Mutational analysis of a nanobody directed at a PqqD family protein

The target is a PqqD family protein from Knoellia, with the sequence: MKVQRRQDQVVDWLSRDGETIVLARRSIVRLSDVGAAVFALTERPVDIEDLARGLEAEFGPPGSGSALAATTDAVTELVRHGVVRRSE

The starting nanobody, numbered sequentially along its chain, is: QVQLQESGGGLVQAGGSLRLSCAASGRTSSIGVVGWFRQAPGKEREFVAAVFWKNGITYNADSVKGRFTISRDNAKNTVSLQMNSLKPEDTAVYYCAALLKGSSTDSTVDYWGQGTQVTVSS

This is the structural model for those sequences.
């Protein structure tokens, strides 16, 4: 499973003062620190397990559960907001 | 709570101009970004323009660059959209939208206005 930015939906984005704001065709999305890292790491398609390793390296292990489970949850939120998509 | 009210819509001929306003009330100090979206009949809502409240940086969608200008008046808690060189494809209901300042979680538009109709006749 791979994750990538919805290039067809993302108009632009800005990172300023510790915030990342994505301007999408149908909404405006503010990203958490984790969401911003997912966004930054998915310019090209990335395997979700590789994404999880990258996030764990940056933020450390999650407070509970596995890094893959936490990454899957973060990706699910960004898919719901139309910022990223899943692919095979 | 934030309330948003659009005004300034109407009927205009192609090539004409309109200025939309979005008045914000309530807890307006919590606003981070204000944007305009539009929805034409039978189409999905689409982004038009946004202004970042803190620094005044603006962004326009490619389809309206050079024709539309978003601006803010913090003293009046209003955001305006100056629309010049209007085309029939600009016909839509225009919605003001507000995204609140920082949160530890991902979030999307928190508040939408009721919409104002813009009709551009050929």
């Amino acid at each position: 499973m791979k994750v990538q930015r919805r290039q067809d939906q993302v108009v632009d984005w800005l990172s300023r003062d510790g915030e990342t704001i994505v301007l999408a065709r149908r909404s405006i999305v503010r990203l958490s620190d984790v969401g911003a890292a997912v966004f930054a790491l998915t310019e090209r398609p990335v395997d979700i397990e590789d994404l999880a390793r990258g996030l764990e390296a940056e933020f450390g292990p999650p407070g509970s559960g596995s890094a893959l489970a936490a990454t899957t949850d973060a990706v699910t939120e960004l898919v719901r907001h139309g910022v990223v998509r899943r692919s095979e | 709570q934030v309330q948003l009210q659009e005004s300034g819509g109407g009927l205009v001929q192609a090539g004409g101009s309109l200025r939309l306003s979005c008045a914000a009330s309530g807890r307006t100090s919590s606003i981070g970004v204000v944007g305009w979206f539009r929805q034409a009949p039978g189409k999905e809502r689409e982004f038009v323009a946004a202004v970042f409240w803190k620094n005044g940086i603006t962004y326009n969608a490619d389809s309206v660059k050079g024709r539309f200008t978003i601006s803010r008046d913090n003293a009046k808690n209003t955001v305006s959209l100056q629309m010049n060189s209007l085309k029939p494809e600009d016909t839509a209901v225009y919605y003001c939208a507000a995204l609140l300042k920082g949160s530890s979680t991902d979030s999307t538009v928190d508040y939408w206005g009721q919409g104002t109709q813009v009709t551009v006749s050929s």

All structures and binding effects described here are computed, and none has been measured.

The first candidate carries G35I and F52M and ranks worse than the starting nanobody, which remains the working design. The binder's Gly35 in CDR1 grazes target Ile28, and its Phe52 in CDR2 rests against target Leu14 and Ile21. The mutant cannot be placed reliably on the target, so crowding by the larger Ile35 is only a possible explanation.

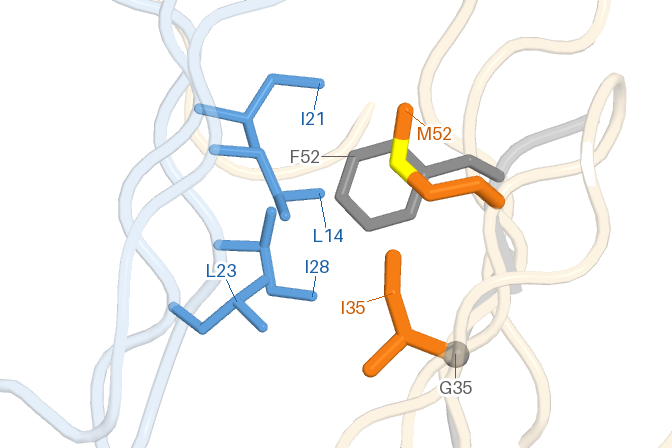
F52M and G35I, with old side chains in gray, new ones in orange, and target Leu14, Ile21, Leu23 and Ile28 in blue. These views use one predicted model apiece and draw its polar contacts as dashes; only those that persist from model to model count as bonds in the text.

Combining A50G, Y59H, L100V and K101R leaves the ranking about the same. His59 trades the tyrosine's contact with target Leu23 for one with Val11 and adds a hydrogen bond to Asp12. Arg101 forms a salt bridge with target Glu19 in place of a backbone hydrogen bond to Arg30, while Val100 keeps its own. Gly50 has no stable contact, and the binder's Thr108 loses two hydrogen bonds. Gains and losses may cancel, and the mutations are not kept.

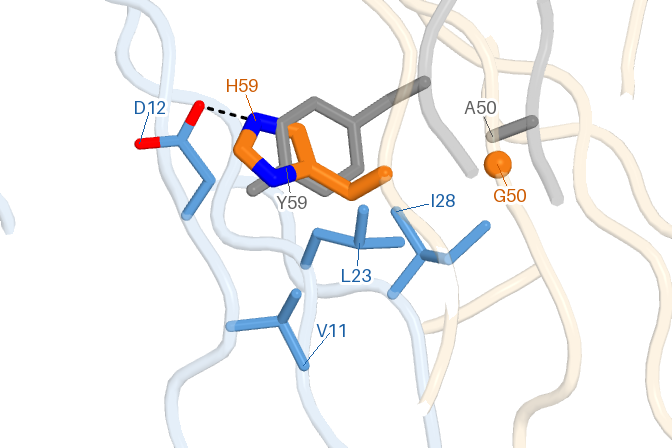
Y59H and A50G beside target Val11, Asp12, Leu23 and Ile28.

With A50Y and I57V, the nanobody is predicted to bind worse. Both original CDR2 residues make only glancing contacts, Ala50 with target Leu23 and Ile28, and Ile57 with target Leu14 and Arg16. A tyrosine may not fit in the alanine's space, but no dependable model of the complex confirms this.

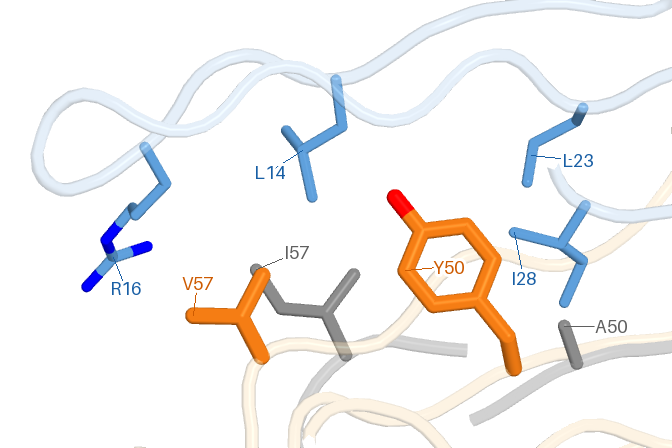
A50Y and I57V near target Leu14, Arg16, Leu23 and Ile28.

The pair A50G and L99Y comes out behind in the prediction, with an uncertain binding geometry. Leu99 in CDR3 ordinarily lies against target Ile21, Ile28 and Arg30. Since A50G also appears in a candidate that holds level, suspicion falls on the bulkier, more polar tyrosine, although neither mutation is tested alone.

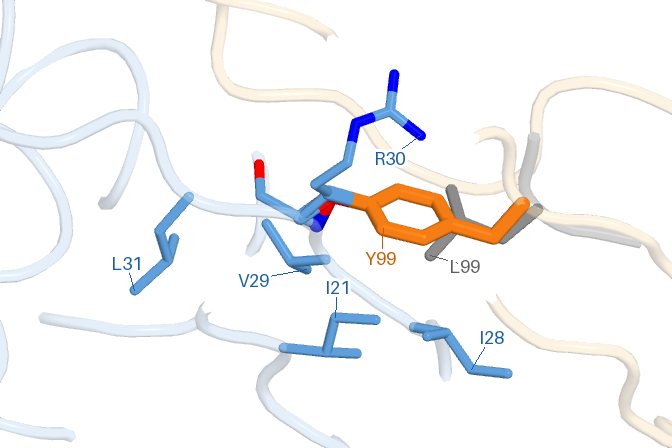
L99Y among target Ile21, Ile28 and Arg30.

D106Y together with V109Y gives a poorer predicted binder. In the working design's CDR3, Asp106 touches target Leu31 and hydrogen-bonds to Ser32, while Val109 packs against target Ile28 and pairs with its backbone. Two large rings could disrupt this close approach, though their positions are unresolved.

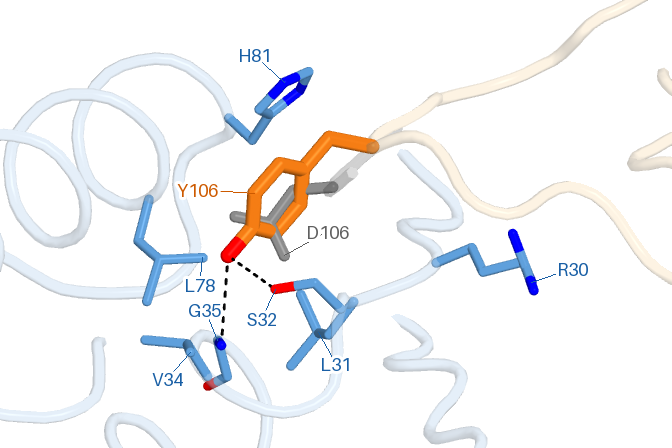
D106Y with target Leu31, Ser32, Leu78 and His81.

A candidate bearing K54R and S107L scores below the working design and has no reliable placement. Lys54 in CDR2 has no lasting contact to lose, whereas Ser107 in CDR3 holds target Arg30 through backbone pairing and a further hydrogen bond. Replacing its small polar side chain with leucine may disturb that arrangement.

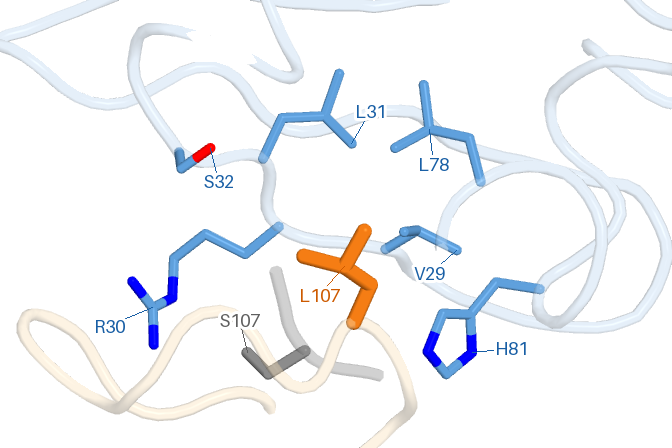
S107L beside target Val29, Arg30, Leu31 and His81.

When V33S and L100Y are introduced, the design ranks worse. Val33 in CDR1 sits at the edge of target Ile21 and Ile28, a nonpolar surface that serine would be expected to suit less well. Leu100 in CDR3 bonds to target Arg30 through its backbone, which tyrosine could also do. The new complex is too uncertain to distinguish the two effects.

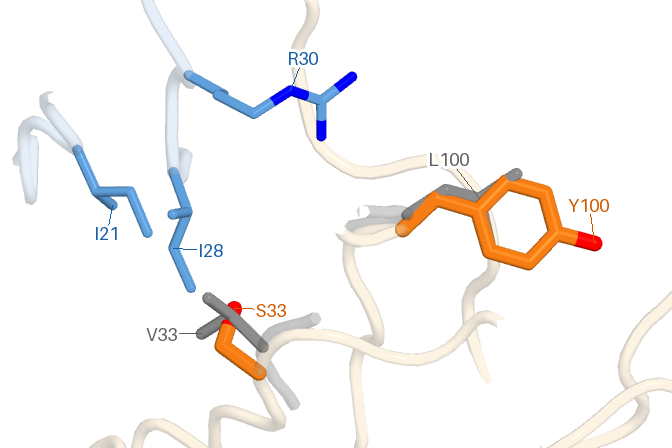
V33S and L100Y near target Ile21, Ile28 and Arg30.

The set Y59V, L100P, D106P and S107T is predicted to bind worse, and no clear arrangement emerges. It removes the CDR2 ring that lies on target Asp12 and Leu23 and alters CDR3 residues that hydrogen-bond to target Arg30 and Ser32. Proline restricts the backbone and lacks an amide hydrogen, so a distorted loop is plausible.

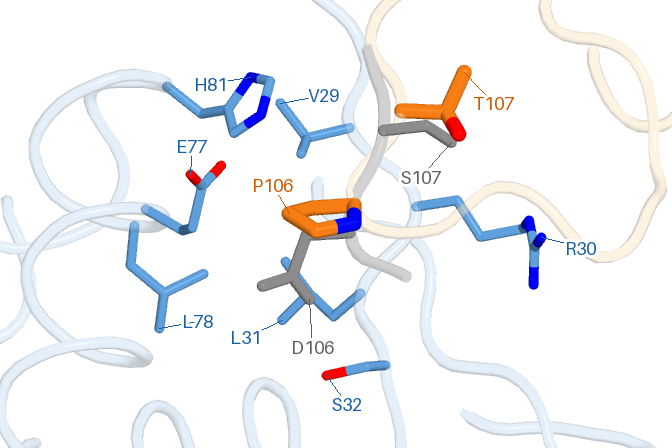
D106P and S107T with target Arg30, Leu31, Ser32 and His81.

L100E and S103Y put the next candidate behind in the prediction. These CDR3 positions both adjoin target Arg30, Leu100 through its backbone and Ser103 only faintly. A glutamate might seem suited to a nearby arginine, but the mutant has no trustworthy structure, and the original contacts do not explain the decline.

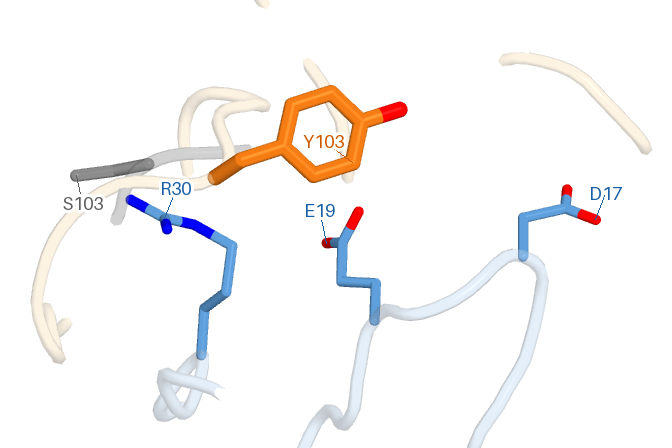
S103Y near target Asp17, Glu19 and Arg30.

Introducing G35P, L99A, L100I and T105L yields a poorer predicted binder whose contacts cannot be assigned. Gly35 and Thr105 scarcely reach the target, and Leu100 uses its backbone. The most evident loss is the Leu99 side chain against target Ile21, Ile28 and Arg30, although a proline at binder position 35 could also strain the fold.

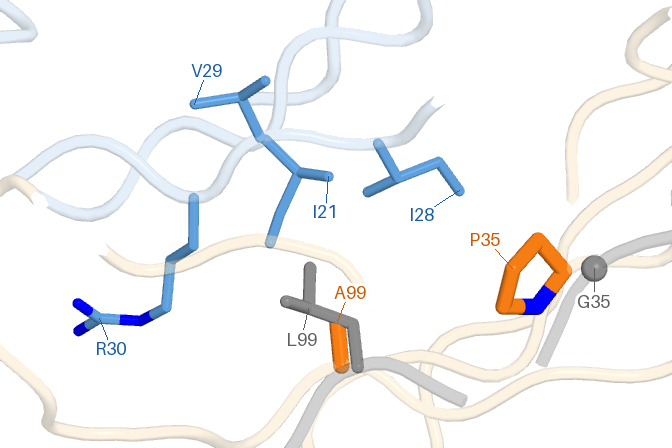
L99A and G35P beside target Ile21, Ile28 and Arg30.

The candidate with V33R and T108Q ranks far worse. Thr108 in CDR3 normally hydrogen-bonds to target Ser27 and the Ile28 backbone and leans on His81, a fit that the longer glutamine may not reproduce. Arg33 would bring a bulky, charged group toward target Ile21 and Ile28. Without a credible model of the complex, both explanations remain conjectures.

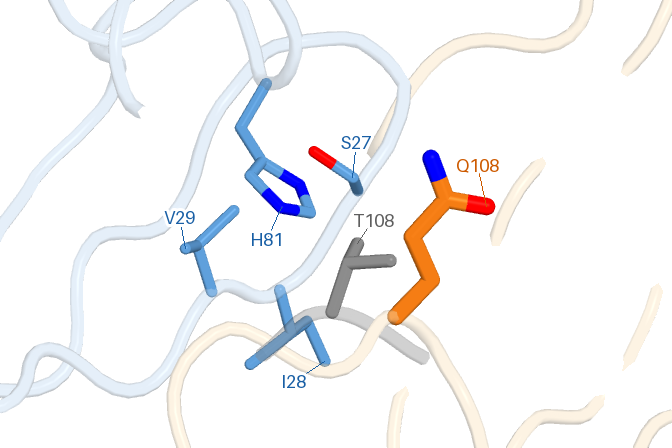
T108Q with target Ser27, Ile28, Val29 and His81.

With G32N and K54E, the nanobody ranks better and becomes the working design. Neither original residue has a stable contact, but Asn32 in CDR1 now hydrogen-bonds to target Glu19, and Glu54 just reaches target Arg16. The added bond and the reversal of charge near an arginine may both help. Meanwhile the binder's Thr108 loses its hydrogen bonds to target Ser27 and Ile28 and settles against Val29, which suggests that those bonds are dispensable.

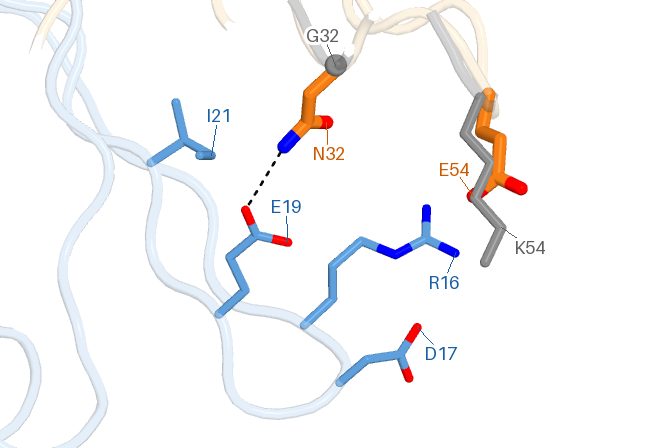
G32N and K54E near target Arg16, Asp17, Glu19 and Ile21.

Adding Y59K and T108D brings the design out far ahead in the prediction, and both are carried forward. Lys59 preserves the tyrosine's packing against target Asp12 and Leu23 and adds a salt bridge to Asp12, as suits a hydrocarbon chain with a charged tip. Asp108 stays against target Val29 and His81 and gains a hydrogen bond to the histidine. Elsewhere, binder Glu46 pairs with target Arg25, and binder Val33 and Ile57 meet target Ile28 and Leu14 respectively, while binder Asp106 leaves target Leu31. Adding polar partners while preserving packing probably underlies the gain, though the share of each mutation is unknown.

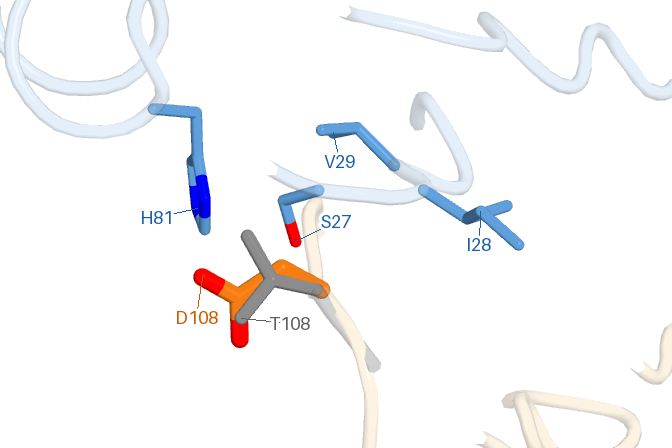
T108D beside target Ser27, Ile28, Val29 and His81.

On this background, S103F and S107E score about level with the working design and are not adopted. Glu107 retains the backbone pairing with target Arg30 and adds packing and a salt bridge to it, and Phe103 bonds to the same arginine through its backbone. The binder's Val33, however, loses contact with target Ile28. Additional contacts evidently need not improve a prediction, perhaps because an exposed salt bridge barely repays the cost of displacing water.

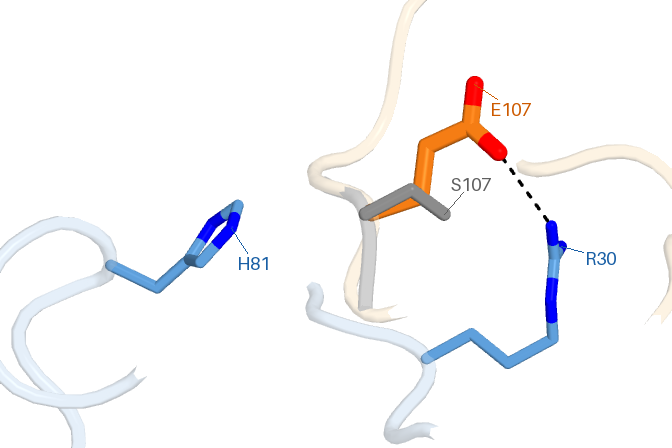
S107E with target Arg30 and His81.

The combination F52E, N55T, S104G and S107G is predicted to bind better and becomes the working design. Glu52 gives up the phenylalanine's contacts with target Leu14, Ile21 and Leu23 for a salt bridge with Arg16, and Thr55 rests against that arginine, which Asn55 only brushed. Binder Lys59 takes over from Ile57 on target Leu14. In CDR3, Gly104 remains marginal to target Ser32, and Gly107 keeps the backbone pairing with target Arg30 without a side chain. Engaging Arg16 seems the likeliest benefit, but the four mutations are not separated.

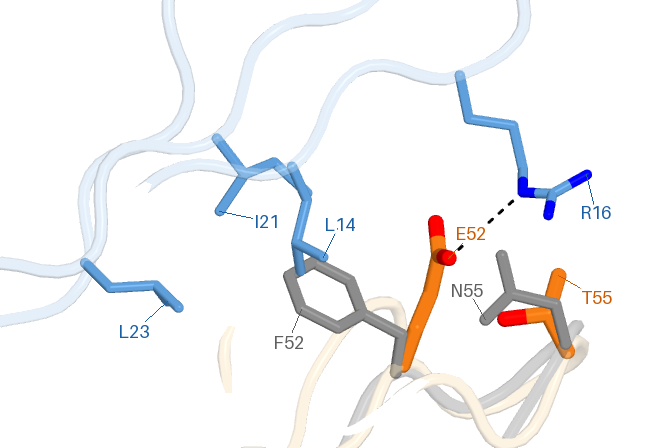
F52E and N55T among target Leu14, Arg16, Ile21 and Leu23.

V33P, G35K, L99F and G107F together score far below the working design, with no dependable placement. Binder Val33 and Leu99 both cover target Ile21 and Ile28, with binder Gly35 close by, so a proline, a charge and a rigid ring converge on one nonpolar patch. Phe107 may additionally obstruct the backbone's approach to target Arg30.

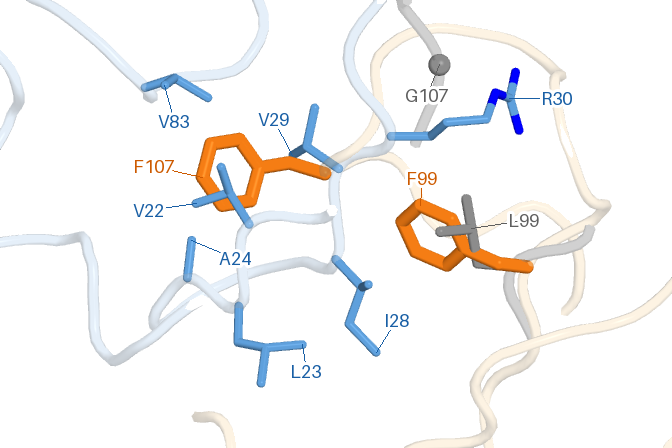
G107F and L99F, overlaid on the working design's pose, near target Leu23, Ile28, Val29 and Arg30.

A candidate containing A50D, L99S, G104V and G107A is a far poorer predicted binder. Ala50 now lies against target Leu23, where aspartate would place a charge on a nonpolar surface, and Ser99 would lack the leucine's reach to target Ile21 and Ile28. Replacing the two glycines may also restrict CDR3. These are inferences from the old contacts, since the new ones are undetermined.

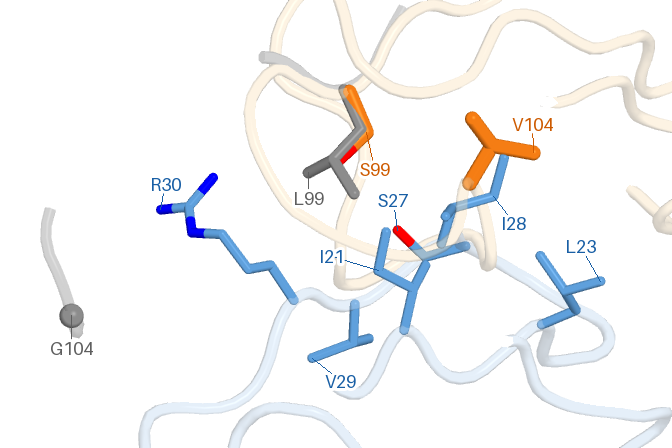
L99S and G104V, superimposed on the working design's pose, with target Ile21, Leu23, Ile28 and Arg30.

With V33M and K59L, the design comes out behind in the prediction. Leu59 still touches target Asp12, Leu14 and Leu23 but cannot form the lysine's salt bridge. Met33 keeps target Ile21 and shifts from Ile28 to Leu14, while binder Ala50 and Thr55 lose their packing against target Leu23 and Arg16. The result is consistent with a useful charge at position 59, although the methionine may contribute.

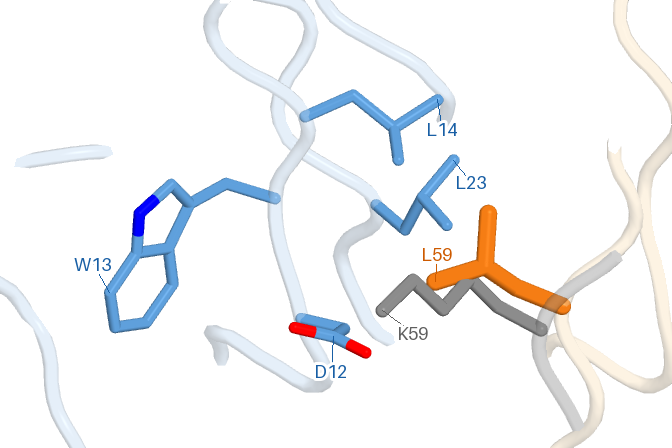
K59L beside target Asp12, Trp13, Leu14 and Leu23.

The best design overall carries G32N, F52E, K54E, N55T, Y59K, S104G, S107G and T108D. It ranks far better than the starting nanobody, and its interface is predicted with confidence. Its sequence is: QVQLQESGGGLVQAGGSLRLSCAASGRTSSINVVGWFRQAPGKEREFVAAVEWETGITKNADSVKGRFTISRDNAKNTVSLQMNSLKPEDTAVYYCAALLKGSGTDGDVDYWGQGTQVTVSS

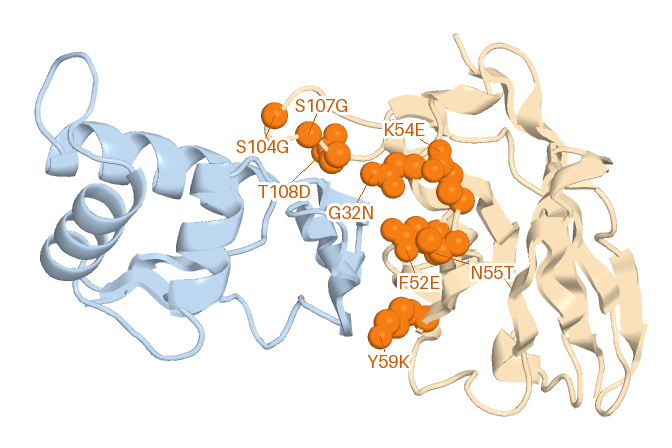
The final complex, with the target in pale blue, the binder in pale orange and side chains that differ from the start as orange spheres.

The predictions favor a binder that lays CDR3 along the target strand containing Ile28 and Arg30, pairing backbones through binder Val109 and Gly107. Beside this, binder Val33, Ala50 and Leu99 cover target Ile21, Leu23 and Ile28 with small or medium aliphatic side chains. The framework residues Phe37, Glu44, Arg45 and Phe47 hold the target segment from Arg25 to Ile28, although no mutation tests their importance.

Around this core, the favored side chains are polar and complementary to the target. They are lysine at binder position 59 for target Asp12, glutamate at 52 and threonine at 55 for target Arg16, with another glutamate nearby at 54, and asparagine at 32 for target Glu19. Aspartates at binder positions 106 and 108 face target Ser32 and His81, although the former also lies near the like charge of target Glu77. Because the mutations arrive in groups, the evidence supports these combinations more firmly than any single residue.

The predictions disfavor every candidate that replaces binder Val33, Gly35 or Leu99, introduces a proline, or puts a large or charged residue at position 50. They favor leaving the nonpolar core and the CDR3 backbone pairing intact while matching the target's charges at the rim.